Student: Which surface of the target does this nanobody cover? I have a ubiquitin-like domain-containing protein from Kwoniella, possibly just one domain of it.

Target: MSGCSNGIPIVEEVRLTIIELRPPSCPSGPHQPPSKGGHRWEGCISAFSQLINIFERWVEEQHPGDSVVWYQFRLNDPRGKILTGDETCRQLDIHSGTRIYAELHYR

Starting nanobody: EVQLVESGGGVVQPGGSLRLSCAASGSISSIAFAAWYRQAPGKQRELVALINNFGRTNSADSVKGRFTISRVNAKDTVYLQMNSLRPEDTALYYCYMRVVRDNEVREYWGQGTLVTVSS

Tutor: It covers one side of a helix and the neighbouring strands and loops, using all three of its binding loops, CDR1, CDR2 and CDR3. Every structure and outcome here comes from computation, not laboratory measurement. Each round modifies the baseline, the best design so far, and is compared with it.

Student: What happens with methionine in place of Phe54 and aspartate in place of Arg56, in the binder's CDR2?

Tutor: Predicted affinity falls sharply. Phe54 nestles against the target's Ile52, Phe55, Glu56, Val59 and Phe73, while Arg56 forms a salt bridge with its Glu60. The variant has no reliable pose, and either the lost ring or the reversed charge could be responsible.

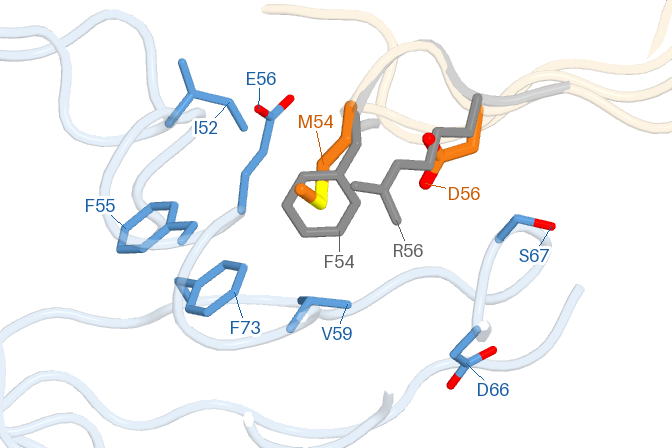
Methionine in place of Phe54 and aspartate in place of Arg56, overlaid on the baseline pose near target Phe55 and Val59, with old side chains gray, new ones orange and target residues blue. The close-ups each come from a single predicted structure, whose polar contacts are dashed; a bond that most other predictions lack is treated as absent in the text.

Student: And just leucine in place of Phe54?

Tutor: That is a far poorer predicted binder, with no dependable placement. Leucine is still hydrophobic, so this mostly helical patch probably needs the larger, flat ring.

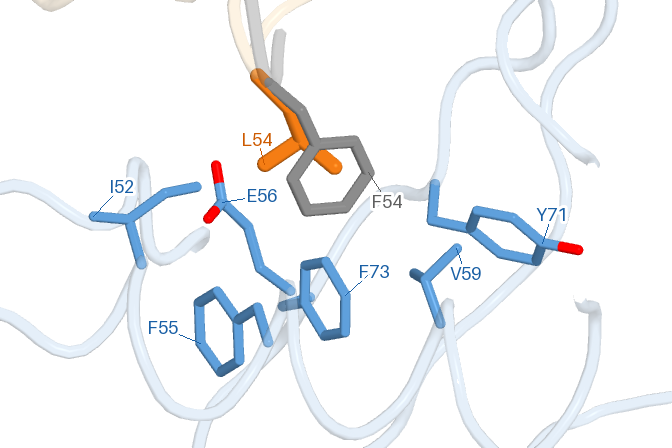
Leucine in place of Phe54, overlaid near target Ile52, Phe55 and Phe73.

Student: What about aspartate in place of Asn103, in CDR3?

Tutor: It is predicted to weaken binding greatly. Asn103 hydrogen-bonds to the backbone of target Gly80 and Ile82 and touches Lys81. The new pose is uncertain, but aspartate has nearly the same shape, which implicates its charge or its missing hydrogen-bond donor.

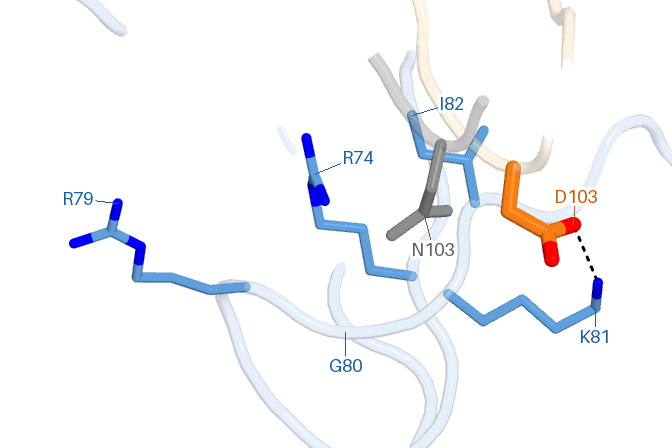
Aspartate in place of Asn103, near target Gly80, Lys81 and Ile82.

Student: How does leucine in place of Asn52 fare in CDR2?

Tutor: Predicted affinity falls. A hydrogen bond to the backbone of target Val69 gives way to packing on Trp70, and binder Phe33 loses target Arg107. The nonpolar contact apparently does not repay those losses.

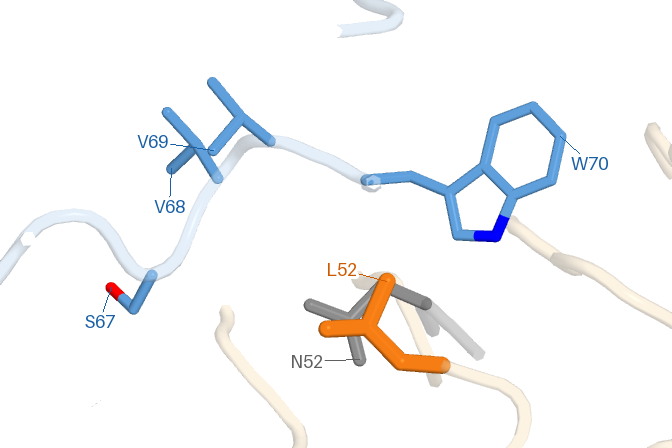
Leucine in place of Asn52, near target Val69 and Trp70.

Student: And glutamine in place of Arg56?

Tutor: Predicted affinity drops steeply. No trustworthy pose emerges, but a neutral amide cannot keep the salt bridge to target Glu60, suggesting that the charge matters.

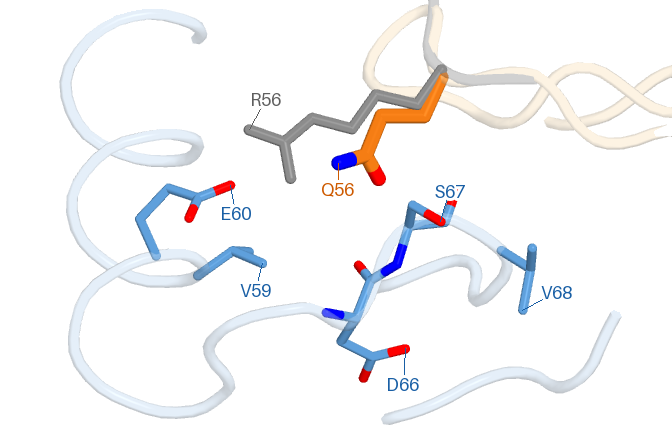
Glutamine in place of Arg56, overlaid near target Glu60 and Ser67.

Student: Suppose we have tyrosine in place of Ser30 in CDR1, with aspartate in place of Asn103 and leucine in place of Val105 in CDR3?

Tutor: The result is a much poorer predicted binder. In the baseline, Ser30 meets target Thr84 and Val105 meets target Trp70; the new contacts are unresolved. Asp103 is damaging alone, so this says little about its companions.

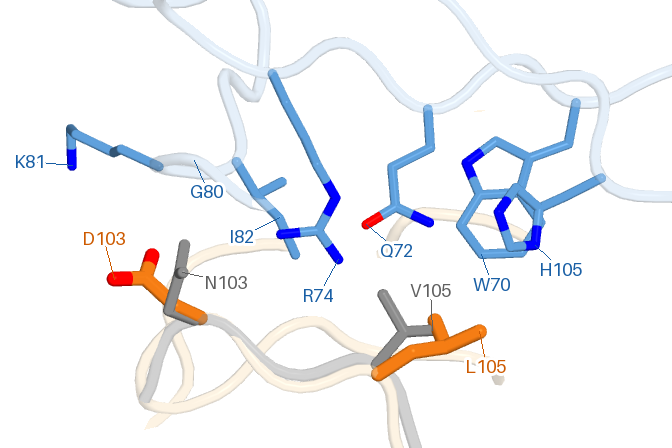
Leucine in place of Val105 and aspartate in place of Asn103, overlaid near target Trp70 and Ile82.

Student: What of proline in place of Asn52, tyrosine in place of Asn103 and valine in place of Glu104?

Tutor: Together they are predicted to weaken binding severely. Glu104 only grazes target Ile82, but both asparagines bond to the target's backbone. Losing them is a plausible cause, though there is no credible pose to check.

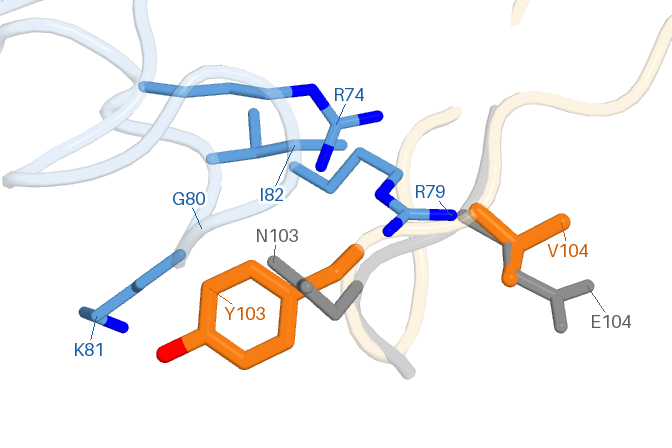
Tyrosine in place of Asn103 and valine in place of Glu104, overlaid near target Lys81 and Ile82.

Student: And leucine in place of Asn52 with tryptophan in place of Asn103?

Tutor: Predicted affinity falls a long way, leaving the placement unclear. The same two amides disappear. The fall exceeds that with Leu52 alone, suggesting that a bulky ring suits the target's Gly80 loop poorly.

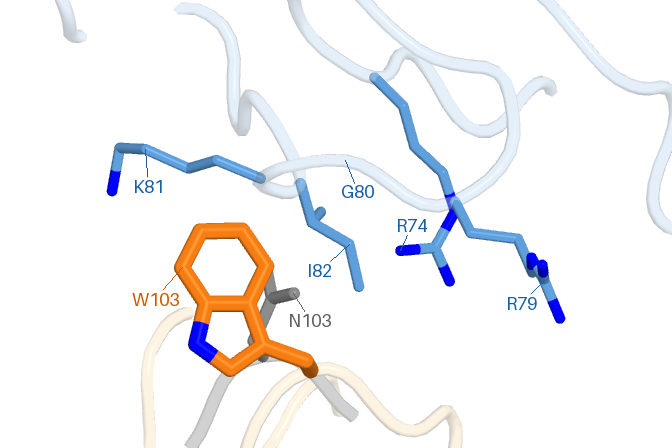
Tryptophan in place of Asn103, overlaid near target Gly80 and Ile82.

Student: What does serine in place of Arg56 do?

Tutor: It makes a far poorer predicted binder, without a settled pose. Like glutamine, serine offers target Glu60 no positive charge, and it also lacks arginine's reach.

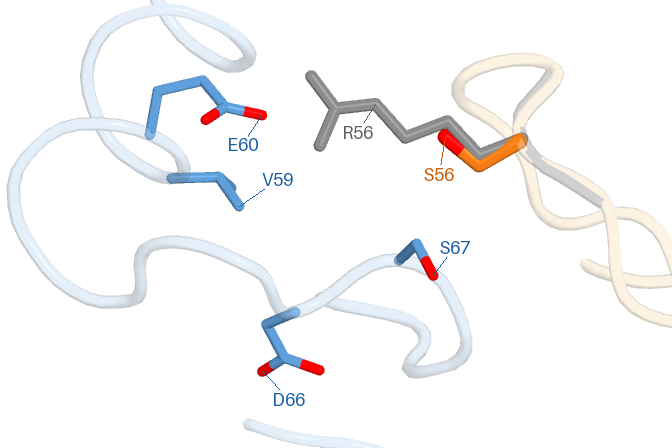
Serine in place of Arg56, overlaid near target Glu60 and Ser67.

Student: How about histidine in place of Ser30 and isoleucine in place of Val105?

Tutor: Predicted affinity is essentially unchanged, so the baseline stays. His30 still touches target Thr84, Ile105 rests on target Ile82 instead of Trp70, and binder Asn52 gains packing on target Val69. Both positions seem to allow some variety.

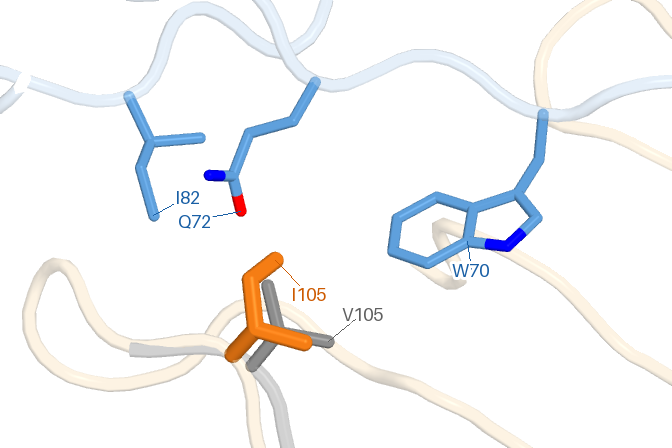
Isoleucine in place of Val105, near target Trp70 and Ile82.

Student: In CDR2, what follows from valine in place of Leu50 and tyrosine in place of Asn53?

Tutor: A large fall in predicted affinity. Leu50 merely brushes target Val68 and Arg107, whereas Asn53 hydrogen-bonds to the backbone of target Tyr71. Tyrosine may disrupt that bond, but the pose is doubtful and the replacements cannot be separated.

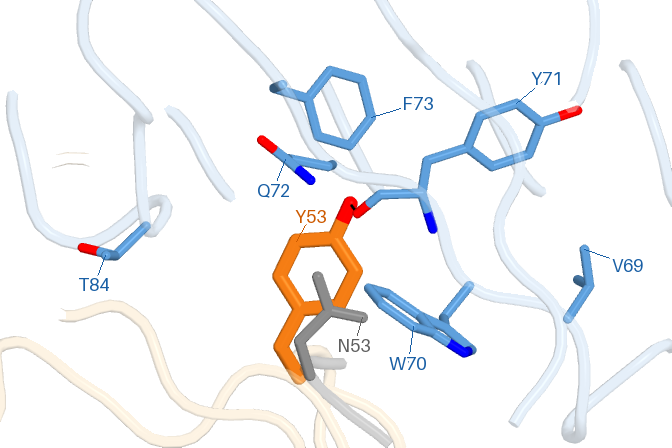
Tyrosine in place of Asn53, near target Trp70 and Tyr71.

Student: And aspartate in place of Asn53 alone?

Tutor: It is predicted to weaken binding drastically. With no reliable pose, I can only infer that the target's Tyr71 backbone prefers a neutral hydrogen-bond donor to a carboxylate.

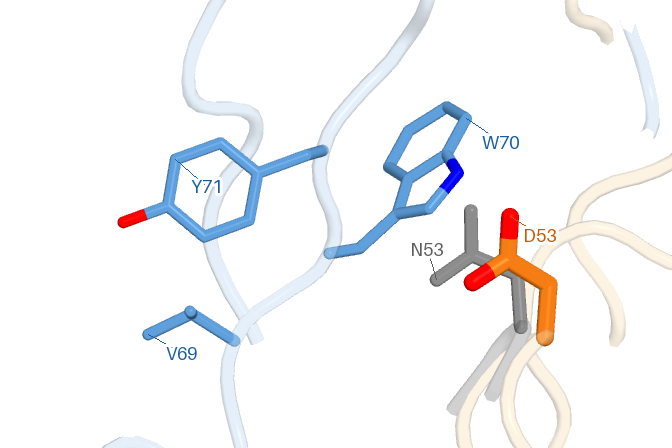
Aspartate in place of Asn53, overlaid near target Trp70 and Tyr71.

Student: What about tryptophan in place of Asn52?

Tutor: That is a poorer predicted binder. The ring lies against target Val59, Trp70 and Tyr71, but the Val69 hydrogen bond goes. Binder Asn53 also switches its backbone partner from Tyr71 to Thr84, and binder Phe54 loses target Val59. As with leucine, packing seems an inadequate substitute for the polar bond.

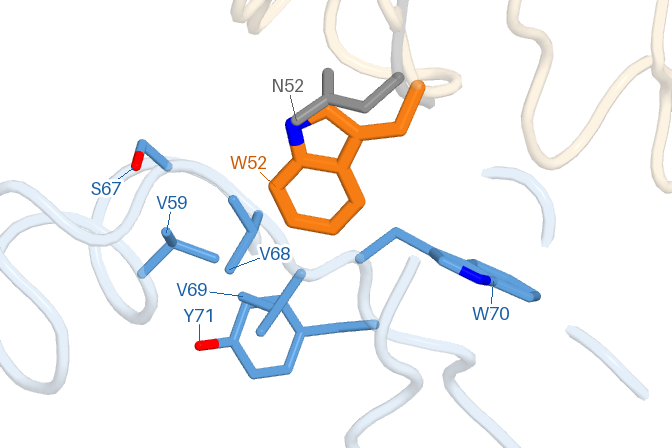
Tryptophan in place of Asn52, near target Val59, Trp70 and Tyr71.

Student: Take leucine in place of both Ala32 and Phe33 in CDR1, plus glutamate in place of Asn53. What then?

Tutor: Predicted affinity falls heavily. Ala32 and Phe33 normally flank target Trp70, with Phe33 also reaching Arg107. The variant cannot be placed confidently; altered packing or another acid at position 53 could each contribute.

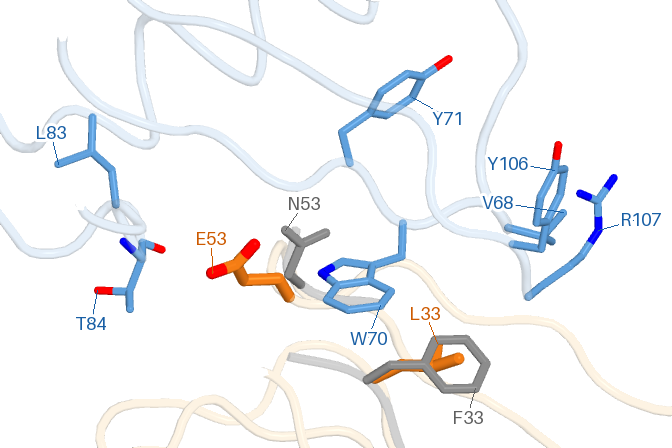
Glutamate in place of Asn53 and leucine in place of Phe33, overlaid near target Trp70, Tyr71 and Arg107.

Student: Within CDR3, what about lysine in place of Arg98, aspartate in place of Asn103 and threonine in place of Val105?

Tutor: The combination is predicted to weaken binding. Arg98 and Val105 both lean on target Trp70 in the baseline. The loss is milder than with Asp103 alone, hinting at compensation, but the uncertain pose cannot explain it.

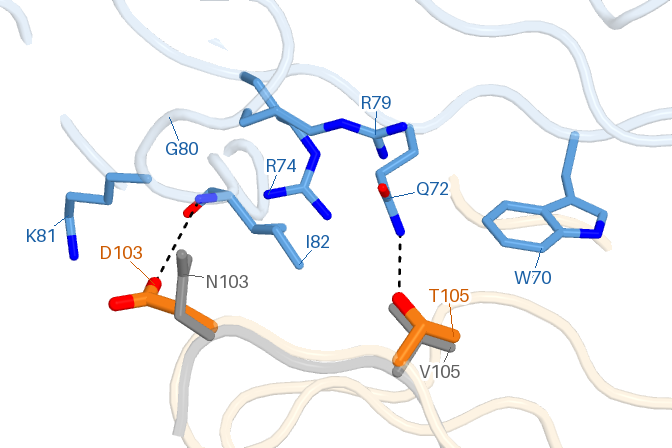
Aspartate in place of Asn103 and threonine in place of Val105, near target Trp70, Gln72 and Ile82.

Student: And methionine in place of Ala32 with phenylalanine in place of Arg98?

Tutor: Predicted affinity falls, so the starting design remains the baseline. Both original residues contact target Trp70. The replacements may crowd its ring, though their contacts are undetermined.

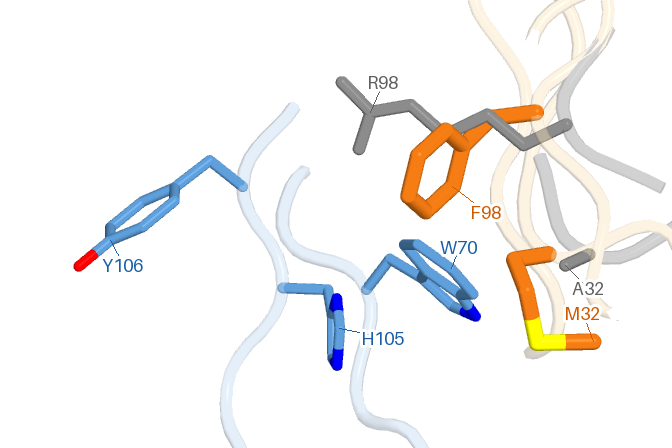
Phenylalanine in place of Arg98 and methionine in place of Ala32, overlaid near target Trp70.

Student: What comes of arginine in place of Ser30 and lysine in place of Arg98?

Tutor: Predicted affinity rises, and both enter the baseline. Arg30 keeps the contact with target Thr84 and adds a salt bridge to Asp86, while Lys98 stays against target Trp70. The new charge pair may help, but neither replacement is tested alone.

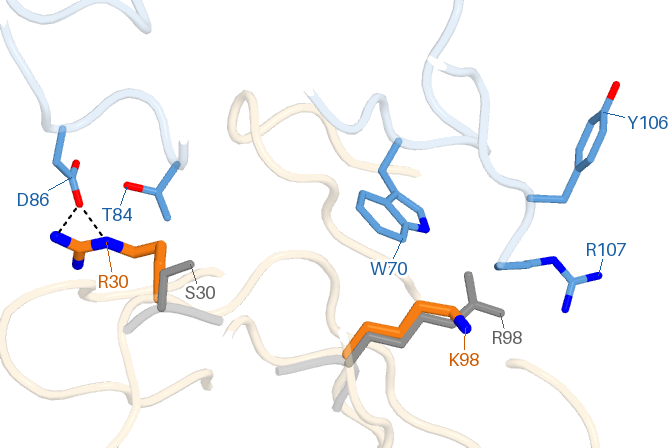
Arginine in place of Ser30 and lysine in place of Arg98, near target Trp70, Thr84 and Asp86.

Student: And glutamine in place of Asn53?

Tutor: It is predicted to strengthen binding greatly and is carried forward. Gln53 preserves the hydrogen bond to the target's Tyr71 backbone and adds packing on Trp70. One extra methylene apparently improves the fit while retaining the neutral amide. Elsewhere, binder Phe33 moves from target Arg107 to Tyr106, which binder Leu50 also meets, and binder Phe54 loses target Tyr71.

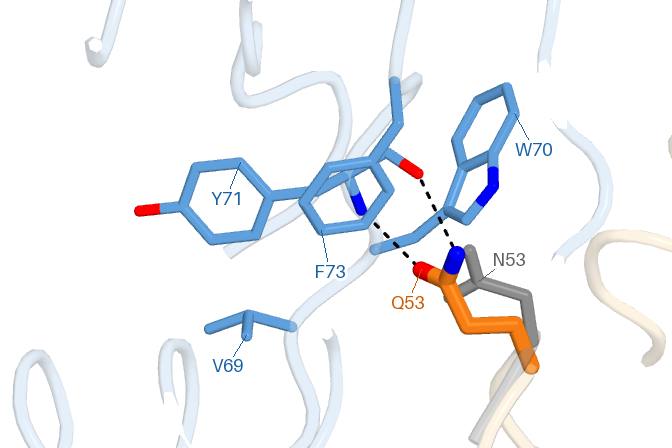
Glutamine in place of Asn53, near target Trp70 and Tyr71.

Student: What about serine in place of Arg30, arginine in place of Lys98 and threonine in place of Val105?

Tutor: That is a better predicted binder and becomes the baseline. The bridge to target Asp86 goes, as do those Tyr106 contacts. Restored Arg98 touches target Trp70 and hydrogen-bonds to the backbone of target Arg107, which also regains binder Phe33 and bonds with framework Tyr37. Thr105, shaped like valine but bearing a hydroxyl, stays on target Trp70 and hydrogen-bonds to Gln72. The gain belongs to the three replacements jointly.

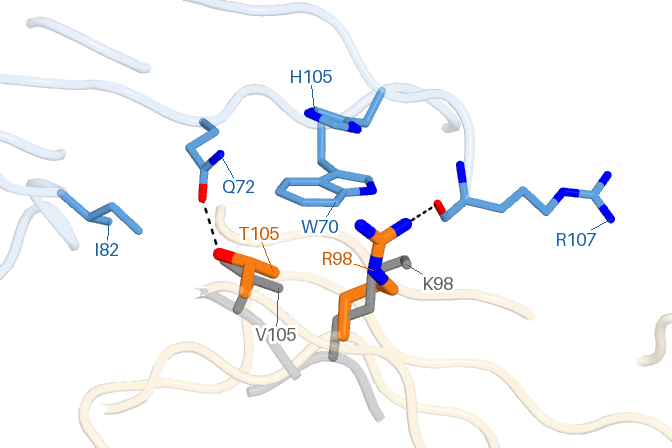
Threonine in place of Val105 and arginine in place of Lys98, near target Trp70, Gln72 and Arg107.

Student: Which design is best overall?

Tutor: That one, a far better predicted binder than the start. It differs only by glutamine in place of Asn53 and threonine in place of Val105: EVQLVESGGGVVQPGGSLRLSCAASGSISSIAFAAWYRQAPGKQRELVALINQFGRTNSADSVKGRFTISRVNAKDTVYLQMNSLRPEDTALYYCYMRVVRDNETREYWGQGTLVTVSS

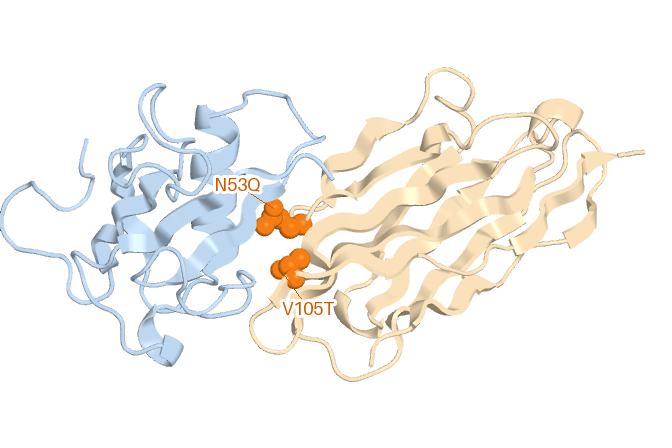
The final complex, with the target pale blue, the binder pale orange, and its Gln53 and Thr105 side chains as orange spheres.

Student: So what does this target want from a binder?

Tutor: Against the target's helix, the predictions favor an aromatic Phe54 and a positive Arg56, which ends up bridging target Glu56 and Glu60. They favor neutral amides facing the target's backbone: Asn52 for Val69, Gln53 for Tyr71 and Asn103 for Ile82. Around target Trp70, they favor packing from binder Ala32, Phe33, Gln53, Arg98 and Thr105, with hydrogen bonds to target Gln72 and Arg107 nearby. Binder position 30 appears more permissive.

They argue against acids at binder positions 53 and 103, hydrophobic bulk at 52, removing the ring at 54 and losing the charge at 56. The most promising replacements appear to be modest ones that keep an existing interaction and add another.